Fitting a nanobody to a cyanobacterial DUF6883 protein

The surface this nanobody covers is a short helix, the loop leading into it, and a strand and tail at the end of the target's chain. It mixes positively charged side chains with exposed hydrophobic ones. The target is a DUF6883 domain-containing protein from Cyanophyceae, possibly just one domain of it.

Target sequence: MCGESRKHGSEWESGVVKPPSTPNNGNQAEISLQKLVGYCLNQEHSSGKHKARVFASVLGITTNNAEVLRELIQKAAIEGEVIQQDITDFGQQFKVDWTVPNTAGIELRTIWEITLTNSNPRLISAFLKL

Starting nanobody: QVQLVQSGGGLVQAGGSLRLSCAASVRIGNDYVMGWYRQAPGKQRELVADILAYGLTFYADSGKGRFTISRDNAKNTVYLQMNRLKPEDTAVYYCHAANYEDGTNDAWGQGTQVTVSS

The two are predicted to dock like this:
């Protein structure tokens, strides 16, 4: 029970109590590839097209390499900071911000839901912050 | 409710230039995407160019290298500079604005005719 090992960043991934700023059950996040291809990366989607164009322009991510985005979103679900929560009688929606590695501080925002019957976060949306 | 008022346009000979302007009725923040679309007779409305915060821009292939979109936040205005115009650029041009994160509060300008003669 050495106190110094508890201060290491790896404690966030070991199942030790997370600070309130990271998502609960992030390692069980549900990230649909169909959602990524059909919405987040779909440059022809009526409401999502601008997000998709930003992913393509800034990170080179398109439907052709959607797994790259899925891996980034998975890391965001584990390491990202919860910046907003809306709690209802039927569950919770929350936003997570995460700095994309090897960039000049580009932030990925993801929006998640947790329901009364599913404690695993399910991805609603993902985009790069402007 | 955002209202977009367009100006510019008109008739120009091929090879010429035009600058389109679009002024917003209220302050447009950095969280908005602004852009230009066009619609030629018998065709669907298509994207020409978008501009986001901090000068991030996107151009459709048809105008890439000839068209420049810019944004003056102090004037609440977006511009489309069109150079080396071709008859194929003839269309009604529409300004558009929407919230980047969710597409809400979107608005369209009234449209302006651009006609490029041979």

Nothing here is measured in a lab: the structures are predicted, and every effect is judged from the computed interface. Residues are numbered sequentially along each chain, not by an antibody scheme. Each variant is built on and compared with the baseline, the best design so far. Replacements are always in the nanobody, and target residues are identified as such.

What happens with Ile28 to Leu and Leu56 to Ile? Ile28, in CDR1, has no steady contact, while Leu56, in CDR2, rests on the target's Val54. Predicted affinity increases, and this becomes the baseline. Leu28 still makes no steady contact, but Ile56 touches the target's Ser57 as well as Val54. Branching nearer the backbone may suit the helix surface, though the two replacements are not separated.

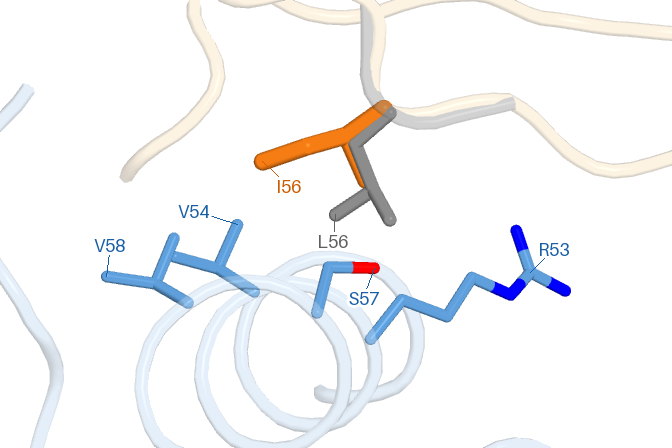
Leu56 to Ile near target Val54 and Ser57, with the old binder laid onto the new pose, the old side chain gray, the new one orange and target residues blue. Throughout, dashed lines are the polar contacts of just the one model drawn; the description keeps to bonds found in a majority of the models.

How does CDR2 take Leu52 to Tyr and Phe58 to Trp? Leu52 lies against the target's His50 and Leu130, and Phe58 against its Arg53. Predicted affinity is higher, so both are kept. Tyr52 adds target Val54, and Trp58 packs against and hydrogen bonds to target Gln43. Nearby, Leu47 meets target Arg53, the Thr57 backbone bonds to target Ser57, and Ile56 moves from target Val54 to Val58. The larger rings probably cover the helix more fully.

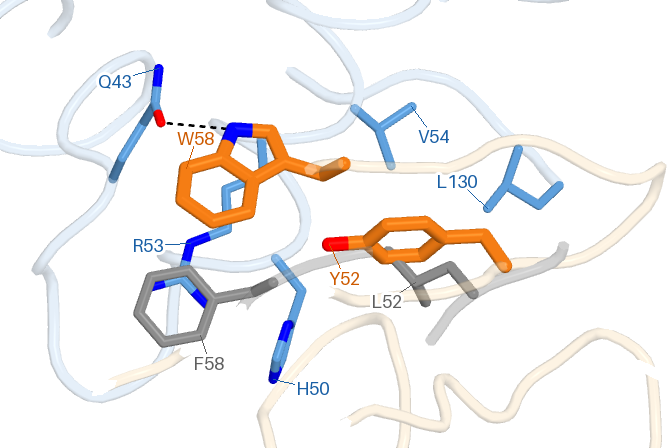
Leu52 to Tyr and Phe58 to Trp beside target Gln43, His50, Arg53, Val54 and Leu130.

What about Trp58 to Tyr alone? The tryptophan touches the target's Gln43 and Arg53, with a hydrogen bond to the former. The replacement increases predicted affinity and joins the baseline. Tyr58 keeps those contacts, while framework Tyr37 gains a hydrogen bond to target Arg53 and Asp50 loses one to target His50. A single ring may fit more comfortably beside the arginine.

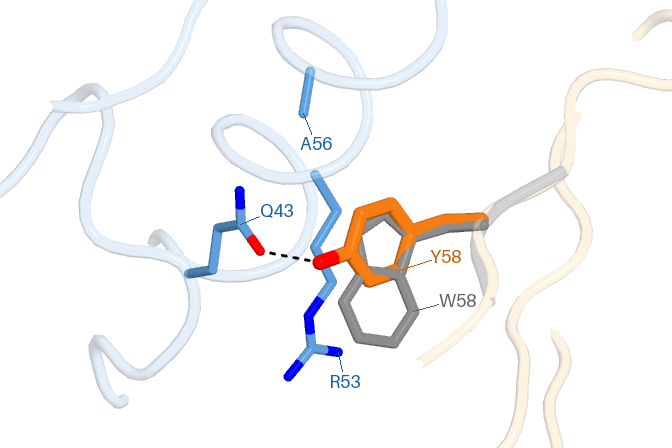
Trp58 to Tyr with target Gln43, Arg53 and Ala56.

What comes of Tyr52 to Phe with Tyr100 to Leu? Both tyrosines touch the target's His50, Val54 and Leu130. Tyr100, in CDR3, also lies against target Lys51 and hydrogen bonds to the backbone of target Leu128. Predicted affinity decreases sharply, and the baseline stands. Leu100 retains only target His50 and Leu130, and Phe52 loses target Leu130, which Ile56 picks up. The thinner packing at position 100 is a plausible cause.

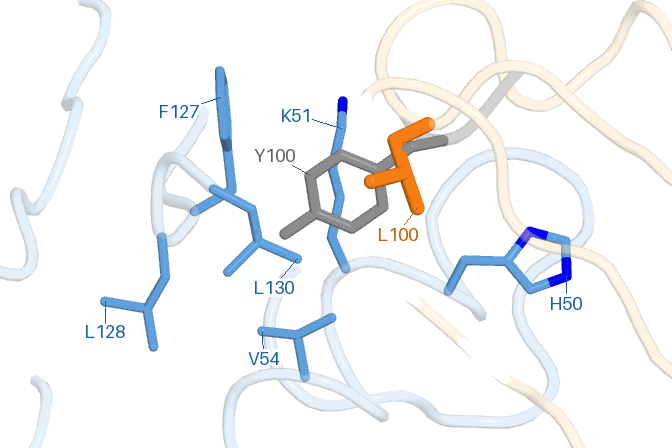
Tyr100 to Leu among target His50, Lys51, Val54 and Leu130.

How do Ala53 to Val, Tyr100 to Asn, Glu101 to Asp and Asp102 to Tyr fare? Ala53 and Asp102 only graze the target's Leu130 and Ser47, respectively. Beside Tyr100 and its broad contacts, Glu101 rests on target Phe127 and bonds through its backbone to target Lys51. Predicted affinity is far lower, and the variant is dropped. No reliable binding position emerges, so blame is hard to assign, but a small polar asparagine seems a poor substitute for the ring.

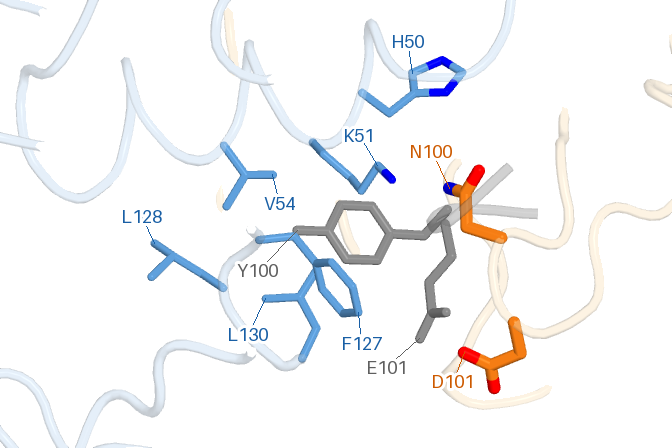
Tyr100 to Asn and Glu101 to Asp, laid onto the earlier pose near target Lys51, Phe127 and Leu128.

What follows from Asn30 to Met, Val33 to Tyr, Asp50 to His and Tyr52 to Gln? Asn30 brushes the target's Leu130, Val33 sits on its His50, Asp50 forms a salt bridge with its Arg53, and Tyr52 spans its His50, Val54 and Leu130. There is a large decrease in predicted affinity, so none is kept. The model cannot place this nanobody with confidence. Lost charge pairing, lost aromatic packing and crowding at position 33 could each contribute.

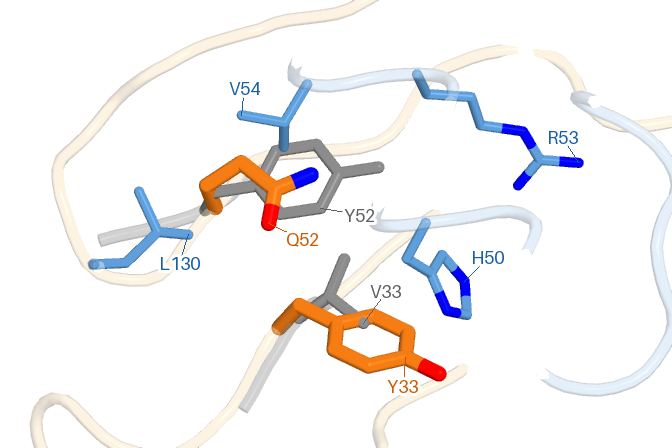
Tyr52 to Gln and Val33 to Tyr, laid onto the earlier pose near target His50, Arg53, Val54 and Leu130.

And Tyr100 to Val by itself? The tyrosine reaches from the target's His50, Lys51 and Val54 across to its Leu128 and Leu130. Predicted affinity decreases steeply, and Tyr100 stays. Valine only skims target His50 and Lys51, and a new hydrogen bond from Tyr52 to target His50 does not compensate. This single replacement shows that the position matters. Valine is hydrophobic, but apparently too short to bridge helix and tail.

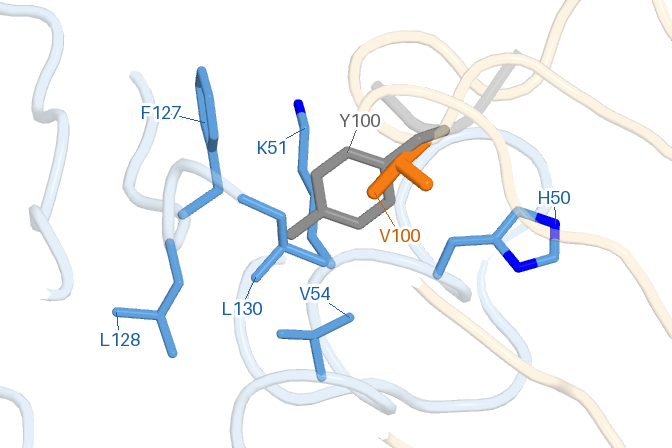
Tyr100 to Val with target His50, Lys51, Val54, Leu128 and Leu130.

Where do Tyr58 to Ser, Tyr100 to Leu and Gly103 to Leu lead? Tyr58 holds the target's Gln43 and Arg53, Tyr100 links its helix and tail, and Gly103 lightly touches its Ser47. The variant has much lower predicted affinity and is set aside. The nanobody docks differently, with Ser58 bonding to target Arg109, Leu100 on target Tyr39 and Ile124, and Leu103 on target Gly38. Removing two rings probably leaves too little to hold the original arrangement.

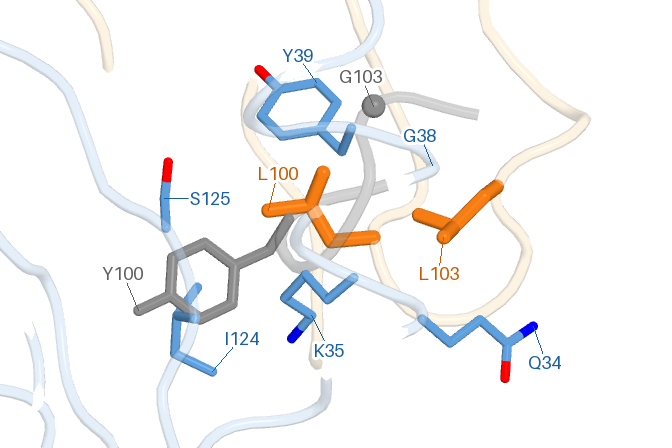
Tyr100 to Leu and Gly103 to Leu near target Gly38, Tyr39 and Ile124, with the old binder laid onto the new pose.

How does CDR3 respond to Asn99 to Arg, Asp102 to Thr, Gly103 to Thr and Asp106 to Glu? Asn99 grazes the target's His50, Asp102 and Gly103 graze its Ser47, and Asp106 has no steady contact. Predicted affinity increases, and all four enter the baseline. Only Thr103 gains contacts, packing against target Ser47 and His50 and hydrogen bonding to the latter and to the former's backbone. That may help, as might the reduced negative charge, but neither is tested alone.

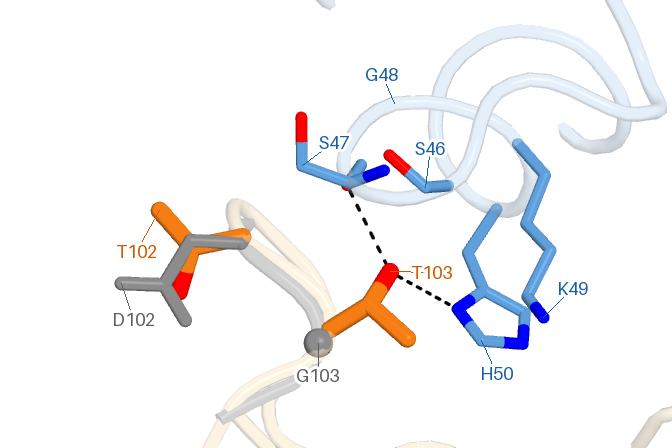
Gly103 to Thr and Asp102 to Thr beside target Ser47 and His50.

What do Tyr52 to Phe and Thr57 to Asn do? Tyr52 covers the target's His50, Val54 and Leu130, and Thr57 bonds through its backbone to target Ser57. Predicted affinity is essentially unchanged, as is the baseline. All these contacts survive. Position 52 seems to work through its ring, and a backbone bond need not depend on the side chain. This also points to Leu100 as the trouble in the earlier pairing with Phe52.

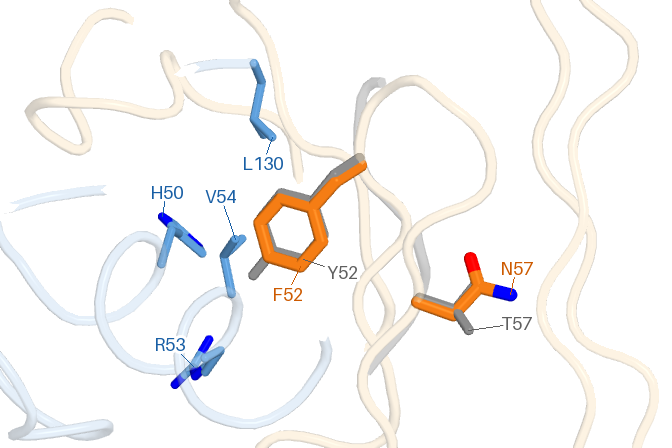
Tyr52 to Phe and Thr57 to Asn, with target His50, Arg53, Val54 and Leu130.

What is the effect of Asp50 to Tyr, Tyr54 to Phe, Tyr100 to Met and Thr103 to Leu? Asp50 pairs with the target's Arg53, Tyr54 leans on its Leu130, Tyr100 bridges its helix and tail, and Thr103 bonds to its Ser47 and His50. Predicted affinity is much lower, and the baseline holds. The docking is too uncertain to read contacts from. Losing both the salt bridge and the ring at position 100 is a likely explanation.

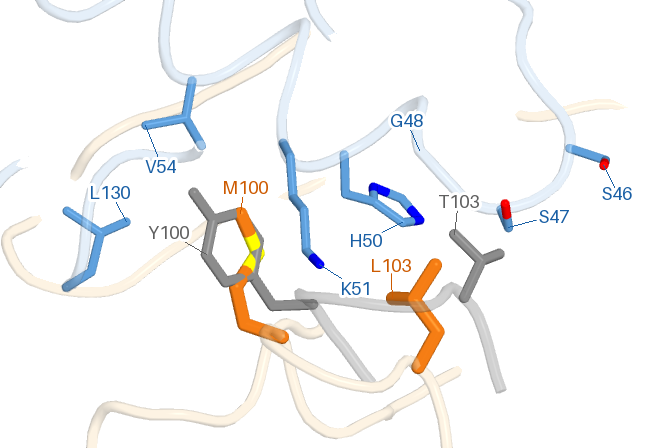
Tyr100 to Met and Thr103 to Leu near target Ser47, His50, Lys51 and Val54.

How about Tyr52 to Phe, Tyr58 to Phe and Thr103 to Ala? Tyr52 sits on the target's His50, Val54 and Leu130, and Tyr58 on its Gln43, Arg53 and Ala56. Tyr58 also hydrogen bonds to target Gln43, as Thr103 does to target Ser47 and His50. With all three hydroxyls removed, predicted affinity increases, giving a new baseline. Both rings keep their packing, Ala103 touches only target Ser47, and those hydrogen bonds vanish. They appear dispensable, though the contacts do not explain the gain.

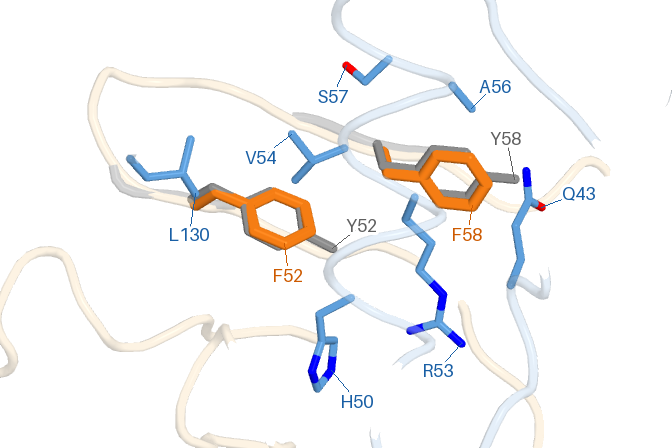
Tyr52 to Phe and Tyr58 to Phe with target Gln43, His50, Arg53, Val54, Ala56 and Leu130.

What results from Phe52 to Arg, Tyr54 to Val, Ile56 to Phe and Thr102 to His? Phe52 covers the target's His50, Val54 and Leu130, Tyr54 shares that leucine, Ile56 meets target Val58, and Thr102 brushes target Ser47. Predicted affinity decreases greatly, and the variant is discarded. No dependable complex is modelled. Arginine is one suspect, since it brings positive charge to a hydrophobic patch near target Lys51 and Arg53.

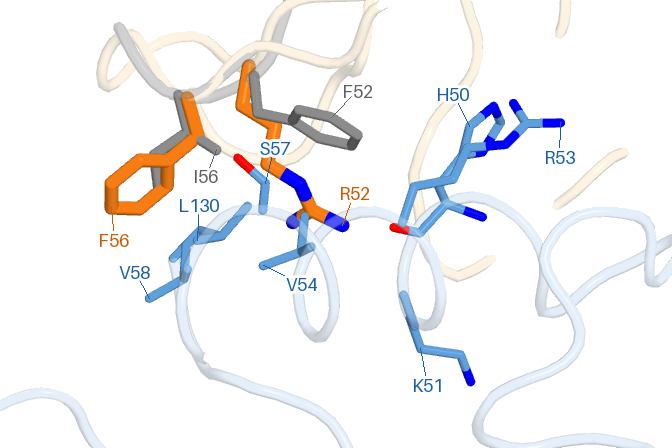
Phe52 to Arg and Ile56 to Phe, laid onto the earlier pose near target His50, Val54, Val58 and Leu130.

How does the interface handle Val33 to Asn and Ile56 to Trp? Val33 rests on the target's His50 and Ile56 on its Val58. The pair leaves predicted affinity far lower and is not kept. The nanobody's placement is uncertain. Asparagine may spoil a nonpolar contact, tryptophan may be too bulky against the helix, or both.

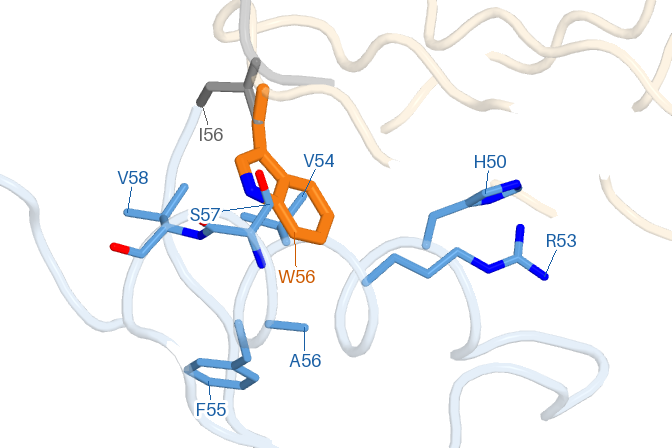
Ile56 to Trp, laid onto the earlier pose near target Val54, Ser57 and Val58.

What happens with Arg99 to Lys and Tyr100 to Phe? Arg99 skims the target's His50, while Tyr100 packs between helix and tail and bonds to the backbone of target Leu128. Predicted affinity is about level, so the baseline remains. Lys99 makes the same glancing contact, and Phe100 loses the hydrogen bond but keeps target His50, Lys51, Val54 and Leu130. The ring, rather than its hydroxyl, seems to be what counts.

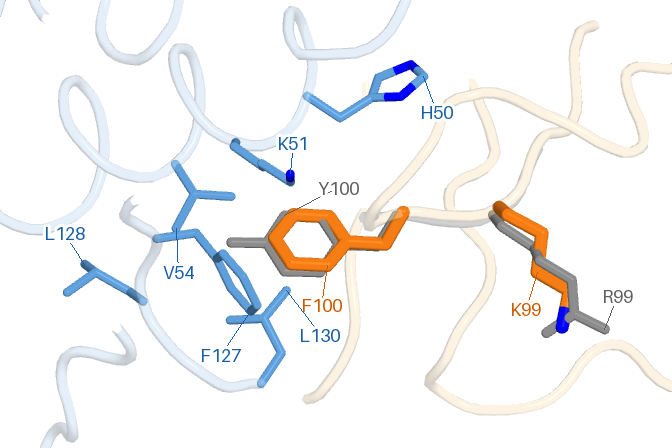
Tyr100 to Phe and Arg99 to Lys with target His50, Lys51, Val54, Leu128 and Leu130.

The best design overall is the variant that introduces Phe52, Phe58 and Ala103, and it also inherits Leu28, Ile56, Arg99, Thr102 and Glu106. Its interface is confidently modelled, and its predicted affinity is far higher than the starting nanobody's.

Final sequence: QVQLVQSGGGLVQAGGSLRLSCAASVRLGNDYVMGWYRQAPGKQRELVADIFAYGITFYADSGKGRFTISRDNAKNTVYLQMNRLKPEDTAVYYCHAARYETATNEAWGQGTQVTVSS

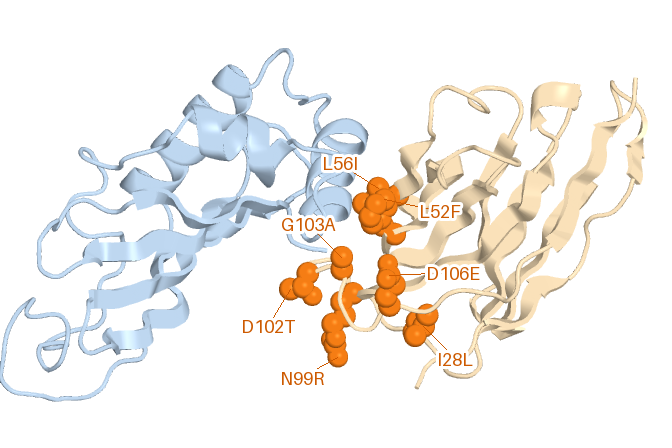
The whole final complex, with the target pale blue, the binder pale orange and side chains that differ from the start as orange spheres.

Against this target, the predictions favor aromatic rings over the patch formed by its His50, Val54 and Leu130. The clearest need is Tyr or Phe at nanobody position 100, with either ring also serving at 52. Phe or Tyr at 58 suits the target's Arg53 and Gln43, and Asp50 offers that arginine an opposite charge. Modest hydrophobic side chains at 33 and 56 line the helix, a small residue suffices at 103, and Tyr54 and Glu101 cover the target's Leu130 and Phe127.

The predictions argue most strongly against a non-aromatic residue at position 100. They also disfavor polar or charged replacements for the ring at 52, bulky rings at 56, and replacing Val33 or Asp50, although those changes appear only in combinations. Overall, they reward well-fitted packing more consistently than extra hydrogen bonds.